The target is oxidized purine nucleoside triphosphate hydrolase from Pancrustacea.

Target sequence: MNRKVLTLVLIRKLNEVLLGYKKRGFGVNKWNGFGGKVEAKEGIYEAAARELREECGLVVLPVNLEKIGLINFEFVGDPLILEVHVFTSTKYEGHPFETEEMLPKWFHVTDIPFDDMWVDDKLWFPLFLSGKKFKGYFLFQGHDVILKHNLENITCF

Starting minibinder sequence: GSYTKKEAARVQEFVDRIDKAVAQVRELVKKKPSEEAYVLLDLAEGTQKKMREIKAIGGAKGLDRFSYWPYYVIIVEEKYEALR

This is the structural model for those sequences.
């Protein structure tokens, strides 16, 4: 069973969250947080900070990332498991700018574009927005159908 | 009607809850002003607007939009209790 470890970073400012419109690759044409694959010989927190900077230019020290979620994804017919470590922060430097990967935009939390995001996001974003930590599992058929899922509030990782 | 009695009652329950929470948060801002209270008021009023729109749409279309909005109402209520 193959496992790919990935990061996802959601930057907050008051009642706003920063999302990026994915310009290419997996998840193209959807809004998402910033992240990607954890590379060999780097830690998960360092990968989260690196991907954030690469994708929108924001700098967050790894110590200022708060881990809020761990989500495992499977896709029918694919033995690959995606292990996604979800982080948030309000302590960032710089201003987001468009890159080859993402077009960043601030959204008020009442205007999050769930219809143009992965369909699981609307299920767990409320936990993130309420400041709760969570573990999740999602089984997808294709990119648009969740066959089953589980979400569990946790106190620590 | 545009949807069942149970569904209409649940939508109305959350409209009533957010209306009450907005009133509470407005009072909080007057009595104990803070950045956190003003941020909460903004969230509360935005949530109220969405819940009232959902009720006004009604029917299956309104129910489709109702989805995750109860969680926003709960968030407002919880944050109010922490600040009061």
């Amino acid at each position: 069973m193959n496992r790919k470890v990935l990061t996802l970073v959601l930057i907050r400012k008051l009642n706003e969250v920063l999302l990026g419109y994915k310009k290419r690759g997996f998840g193209v044409n959807k809004w998402n947080g910033f992240g990607g694959k954890v590379e060999a010989k780097e830690g998960i927190y360092e990968a989260a900070a690196r991907e954030l900077r690469e994708e929108c230019g924001l700098v967050v020290l790894p110590v200022n990332l708060e881990k809020i979620g761990l989500i495992n994804f499977e896709f029918v017919g694919d033995p690959l498991i995606l292990e996604v470590h979800v982080f948030t922060s309000t302590k960032y430097e710089g201003h987001p700018f468009e890159t080859e990967e993402m077009l960043p935009k601030w959204f008020h939390v009442t205007d999050i574009p769930f219809d143009d995001m992965w369909v699981d996001d609307k299920l767990w974003f409320p936990l993130f927005l309420s400041g709760k930590k969570f573990k999740g599992y999602f089984l997808f058929q294709g990119h648009d159908v969740i066959l089953k899922h589980n979400l569990e509030n946790i106190t620590c990782f | 009607g545009s949807y069942t009695k149970k569904e209409a009652a649940r939508v109305q329950e959350f409209v009533d809850r957010i209306d009450k929470a907005v009133a509470q948060v407005r009072e909080l801002v007057k009595k104990k002003p803070s950045e956190e209270a003003y941020v909460l008021l903004d969230l509360a009023e935005g949530t109220q607007k969405k819940m009232r729109e959902i009720k006004a749409i009604g029917g299956a279309k309104g129910l489709d939009r109702f989805s995750y909005w109860p969680y926003y109402v709960i968030i407002v209520e919880e944050k109010y209790e922490a600040l009061r």

Every structure and outcome described here is a computer prediction, and binding has not been measured.

What happens when D42E lengthens an acidic side chain in the binder's second helix?

The modelled interaction gets much weaker. D42 hydrogen bonds to the target's N15, in a loop, and H108, in a strand. E42 keeps both partners and also presses against H108, while the binder's I75 gains contact with target P126. Since the charge is unchanged, the likely problem is fit: the extra methylene group may make the same hydrogen bonds harder to form without strain. The starting design remains the parent, meaning the best design so far, on which the next round is built.

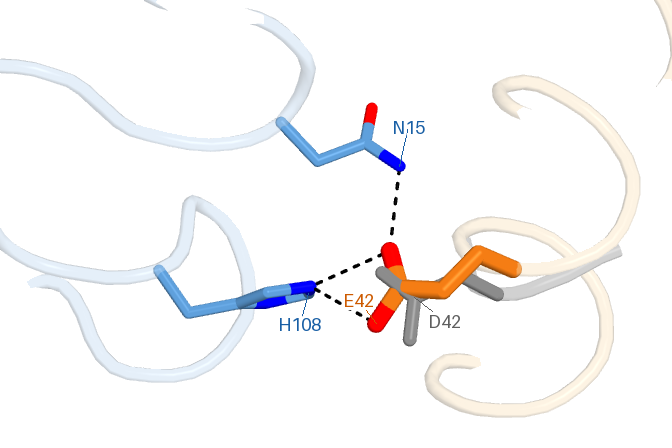
D42E is shown with target N15 and H108, with the old side chain in gray, the new one in orange and target residues in blue. Each close-up shows one of several predicted models, with close polar atoms joined by dashes; the text counts only contacts that most of the models share.

How does the binder fare with two replacements in its second helix, E35L and K50S?

The pair is expected to reduce affinity sharply. E35 only grazes target L14, and leucine in its place finds no lasting partner. K50 forms a salt bridge with target D111, whereas the short, neutral serine merely brushes T110. Elsewhere, the binder's D64 pairs with target K122 but also approaches the like charge of target D115. Losing the D111 bridge may contribute, although the two replacements cannot be judged separately. Neither is kept.

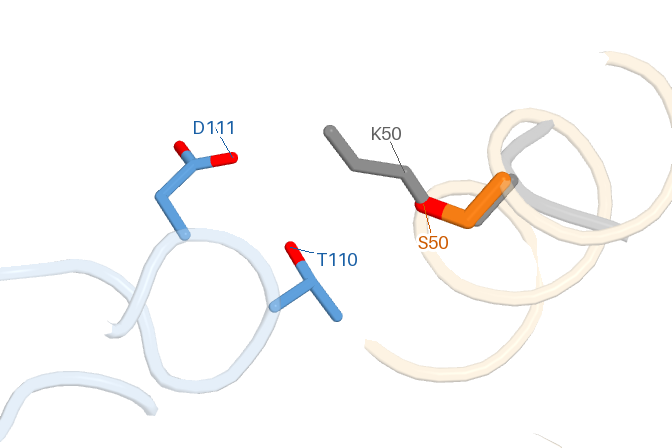
K50S is shown with target T110 and D111.

Does I57L, an exchange of isomers farther along the second helix, make a difference?

By the score, it is about level with the parent. Neither side chain has sustained contact with the target, and the two are alike in size and hydrophobicity. The binder's D64 and R65 gain salt bridges to target K122 and D115 respectively, with D64 also close to the negative D115, but these shifts bring no clear net benefit. The parent stays as it is.

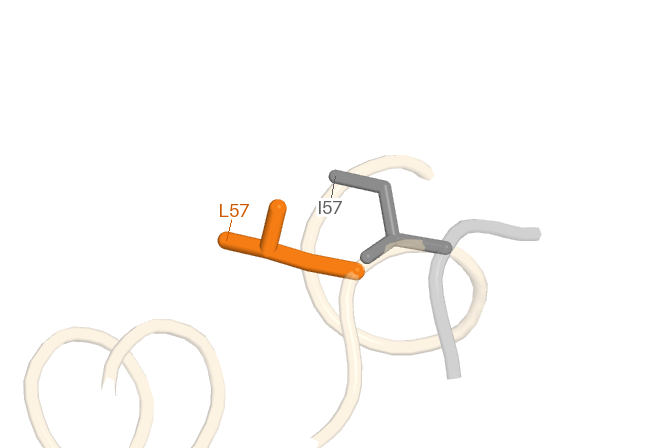
I57L is shown with no target residue near enough to draw.

What follows from W69V, which puts a small branched side chain in place of an aromatic one in the third helix?

The modelled interface deteriorates. W69 rests against target T110, while valine makes no stable contact with the target. The binder's I75 also loses its packing with target L129, although its R65 gains a salt bridge to target D115. Valine is short and branches next to the backbone, which helices tend to disfavor, so it may both fall short of the target and disturb how this helix sits. The replacement is dropped.

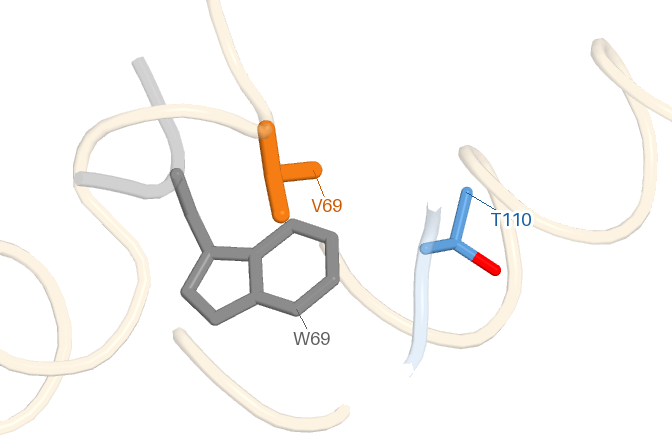
W69V is shown with target T110.

What is the effect of Y71E, which trades a ring for a negative charge in the third helix?

This design is expected to be a stronger binder. Y71 lies against P126 in a target helix, and E71 preserves that contact, presumably through the nonpolar stem of its side chain. The binder's I75 now reaches P126 as well. One reading is that removing the bulky ring lets the two helices settle together more comfortably. Y71E is carried forward in the new parent.

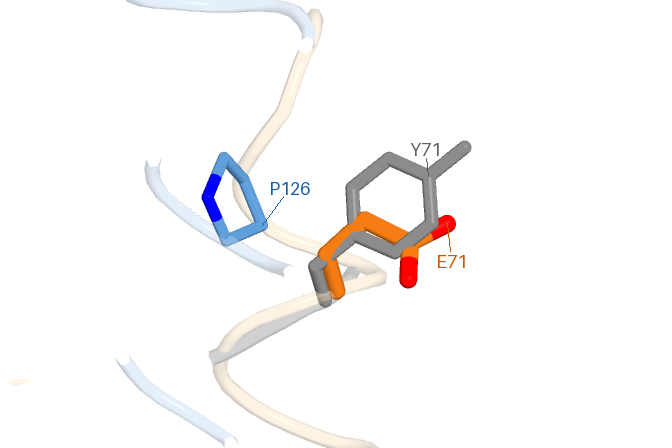
Y71E is shown with target P126.

Suppose aromatic residues enter the second and third helices together, as E35W and E78Y: what is the result?

It is far inferior by the score. In the parent, E35 lightly touches target L14 and E78 forms a salt bridge with target K132. The altered binder cannot be placed reliably on the target, so there are no trustworthy new contacts to compare. Tyrosine cannot supply the negative charge that suits K132, and tryptophan adds considerable bulk, but either replacement or both could be responsible. The parent is retained.

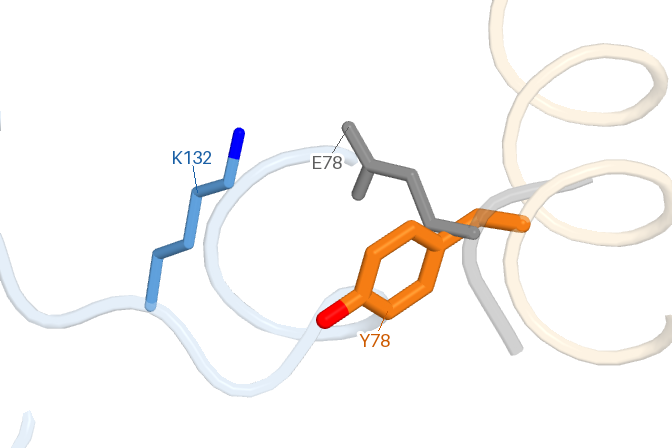
E78Y is shown with target K132.

How do K6E in the first helix and P70K in the third affect the design?

Together they improve the modelled interface. Neither position holds a steady contact with the target before or after, so the effect appears indirect. The binder's R65 gains a salt bridge to target D115, and its W69 gains packing against target F114. Meanwhile, binder V39 stops packing against target L14, and binder K50 loses its bridge to target D111, so that bridge is evidently dispensable in this setting.

Proline lacks the backbone amide hydrogen used in helical hydrogen bonding, and removing it may let the third helix adopt a more favorable shape. The charge reversal at position 6 comes in the same round, however, so neither replacement can take the credit alone. Both join Y71E in the parent.

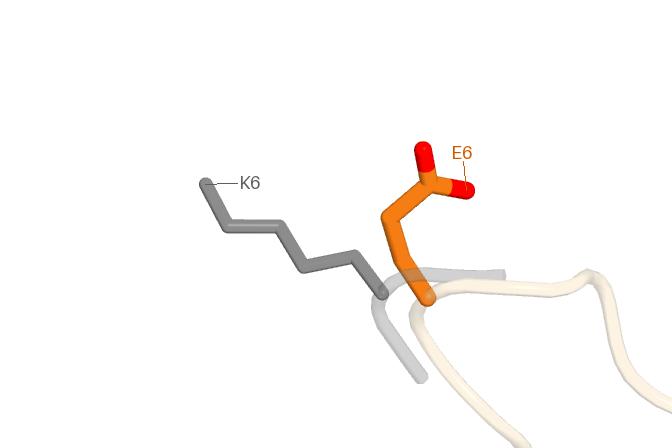
K6E is shown with no target residue close enough to include.

What does a single added methyl group do when G46A is made in the second helix?

A much weaker binder is expected. G46 just skims target T110, and alanine packs against it. Other contacts shift too: binder E35 and V39 meet target L14, and binder Y68 meets target P126, while R65 and W69 in the binder lose their respective contacts with target D115 and F114. Alanine usually favors helices, so the penalty probably reflects limited space, with even a methyl group nudging the binder into a poorer position. Glycine stays.

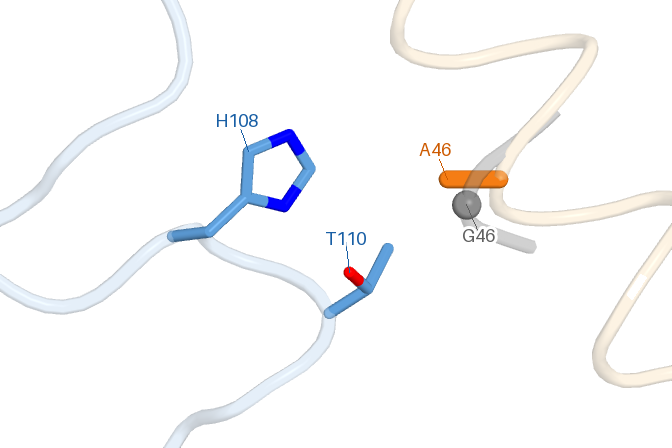
G46A is shown with target H108 and T110.

Does it matter if K79R swaps one positive side chain for another in the third helix?

Predicted affinity is essentially unchanged. K79 has only glancing contact with target L129. Arginine hydrogen bonds to the backbone of that residue, but also brings its charge near the target's positive R12. The binder's D64 gains a salt bridge with target K122 as well. The added attraction and repulsion may roughly cancel, and the parent keeps its lysine.

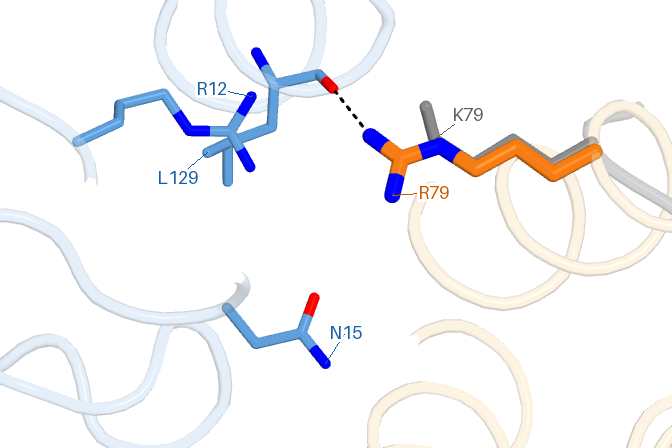
K79R is shown with target R12, N15 and L129.

What comes of combining V39E in the second helix with I75V in the third?

The modelled interface deteriorates badly. E39 retains the backbone hydrogen bond that V39 makes with target N15 and adds packing against L14. I75 lies against target P126, L129 and S130, but valine, one carbon smaller, no longer packs with L129. The binder's K79 gains a hydrogen bond to the backbone of that leucine. Thinner hydrophobic packing at position 75 and a charge beside the nonpolar L14 are both plausible costs, and this round does not distinguish them. Both replacements are discarded.

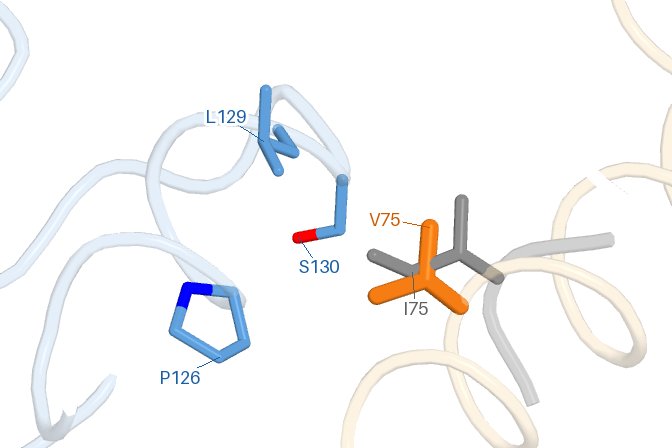
I75V is shown with target P126, L129 and S130.

How does the design respond to K5P in the first helix?

The modelled interaction is about as strong as before. Neither lysine nor proline engages the target here, and the only contact gained is a salt bridge between binder D64 and target K122. Proline is often tolerated near the beginning of a helix, where its missing amide hydrogen matters less, which may explain the neutral outcome. K5P is not carried forward.

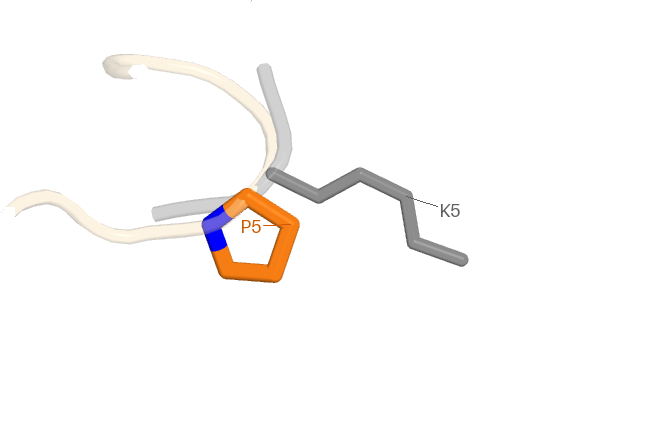
K5P is shown without target residues, as none lies close enough.

What if D42I makes this position in the second helix hydrophobic?

The replacement is expected to reduce affinity greatly. D42 hydrogen bonds to target N15 and H108, whereas the isoleucine design yields no dependable arrangement of the complex. Its contacts are therefore unknown, but a hydrocarbon side chain cannot make those hydrogen bonds, which suggests a poor match to this polar patch. The parent keeps D42.

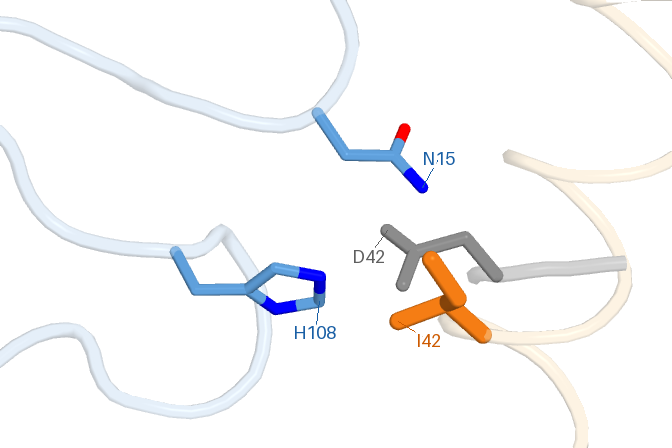
D42I is shown with target N15 and H108.

And what if the same position takes a small polar side chain, through D42T?

This too is far inferior to the parent by the score, and it is set aside. Threonine keeps the hydrogen bond to target N15 but loses the one to H108. Taken with the glutamate and isoleucine rounds, this suggests that neither polarity nor negative charge is sufficient. The site seems to favor a carboxylate held at the particular reach of aspartate.

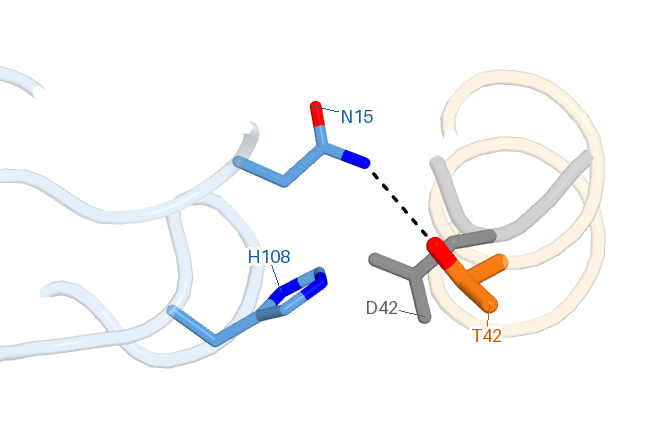
D42T is shown with target N15 and H108.

Where does G46H, which places a polar ring in the second helix, leave the design?

It makes the modelled interaction much weaker. Where glycine hardly meets target T110, histidine packs against both T110 and H108. The wider rearrangement repeats that of G46A: binder E35 and V39 gain target L14, binder Y68 gains target P126, and the links from binder R65 to target D115 and from binder W69 to target F114 disappear. Two very different side chains giving the same pattern supports the idea that this spot needs to stay open. The parent is unchanged.

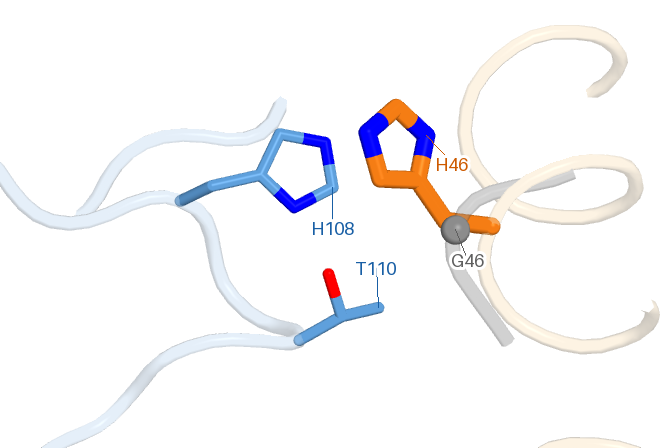
G46H is shown with target H108 and T110.

What happens when W69M puts a flexible, unbranched side chain into the third helix?

The replacement is expected to enhance affinity. W69 packs against target T110 and F114, while methionine only brushes T110. The binder's K50, however, now packs against T110 and recovers its salt bridge with target D111, even as binder D64 comes near the like charge of target D115. Since valine at position 69 fares worse than tryptophan, albeit in an earlier parent, smaller size alone is unlikely to be the explanation. Methionine suits a helix better and may adapt to the space in a way that lets K50 engage. W69M is kept.

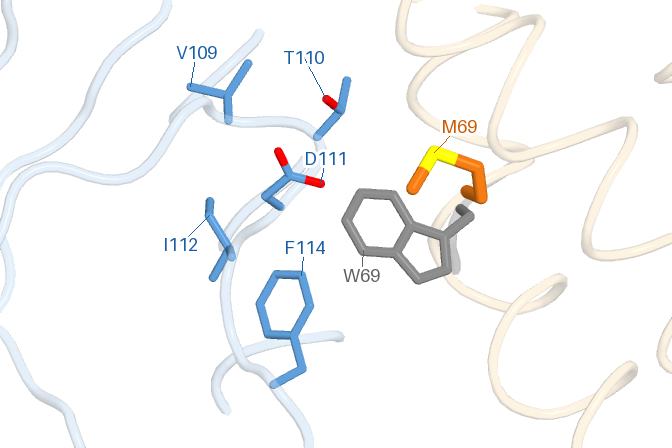
W69M is shown with target V109, T110, D111, I112 and F114.

The best design overall carries K6E, W69M, P70K and Y71E. It is far superior to the starting design by the score, and its interface is predicted with confidence.

Final sequence: GSYTKEEAARVQEFVDRIDKAVAQVRELVKKKPSEEAYVLLDLAEGTQKKMREIKAIGGAKGLDRFSYMKEYVIIVEEKYEALR

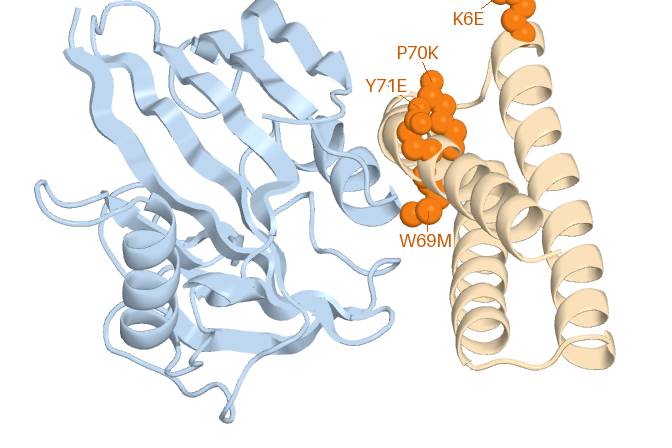
The whole final complex is shown with the target in pale blue, the binder in pale orange and the side chains that differ from the start as orange spheres.

Against this target, the predictions favor an interface carried by the binder's second and third helices. On the second, they favor aspartate at 42 for hydrogen bonds to target N15 and H108, and glycine at 46 to leave room beside target T110. The binder's V39 adds a backbone hydrogen bond to N15, and its K50 offers a long, positive side chain to target T110 and D111.

On the third helix, aromatic and aliphatic side chains supply the packing. Binder Y68 lies against target F114 and K122, and binder Y72 against target V109, T110 and L129, with a hydrogen bond to the V109 backbone, though no round tests either tyrosine. Isoleucine at 75 spans target P126, L129 and S130. Methionine at 69 and glutamate at 71 are preferred to the larger rings they replace. Around this core, binder D64, R65 and E78 complement the charges of target K122, D115 and K132 respectively.

The predictions disfavor lengthening or neutralizing D42, adding a side chain at 46 and placing valine at 69. They also disfavor E35L with K50S, E35W with E78Y, and V39E with I75V, each judged only as a pair. Extra contact is not a reliable gain on this surface, where the favored side chains appear to be those that let both helices sit well at once.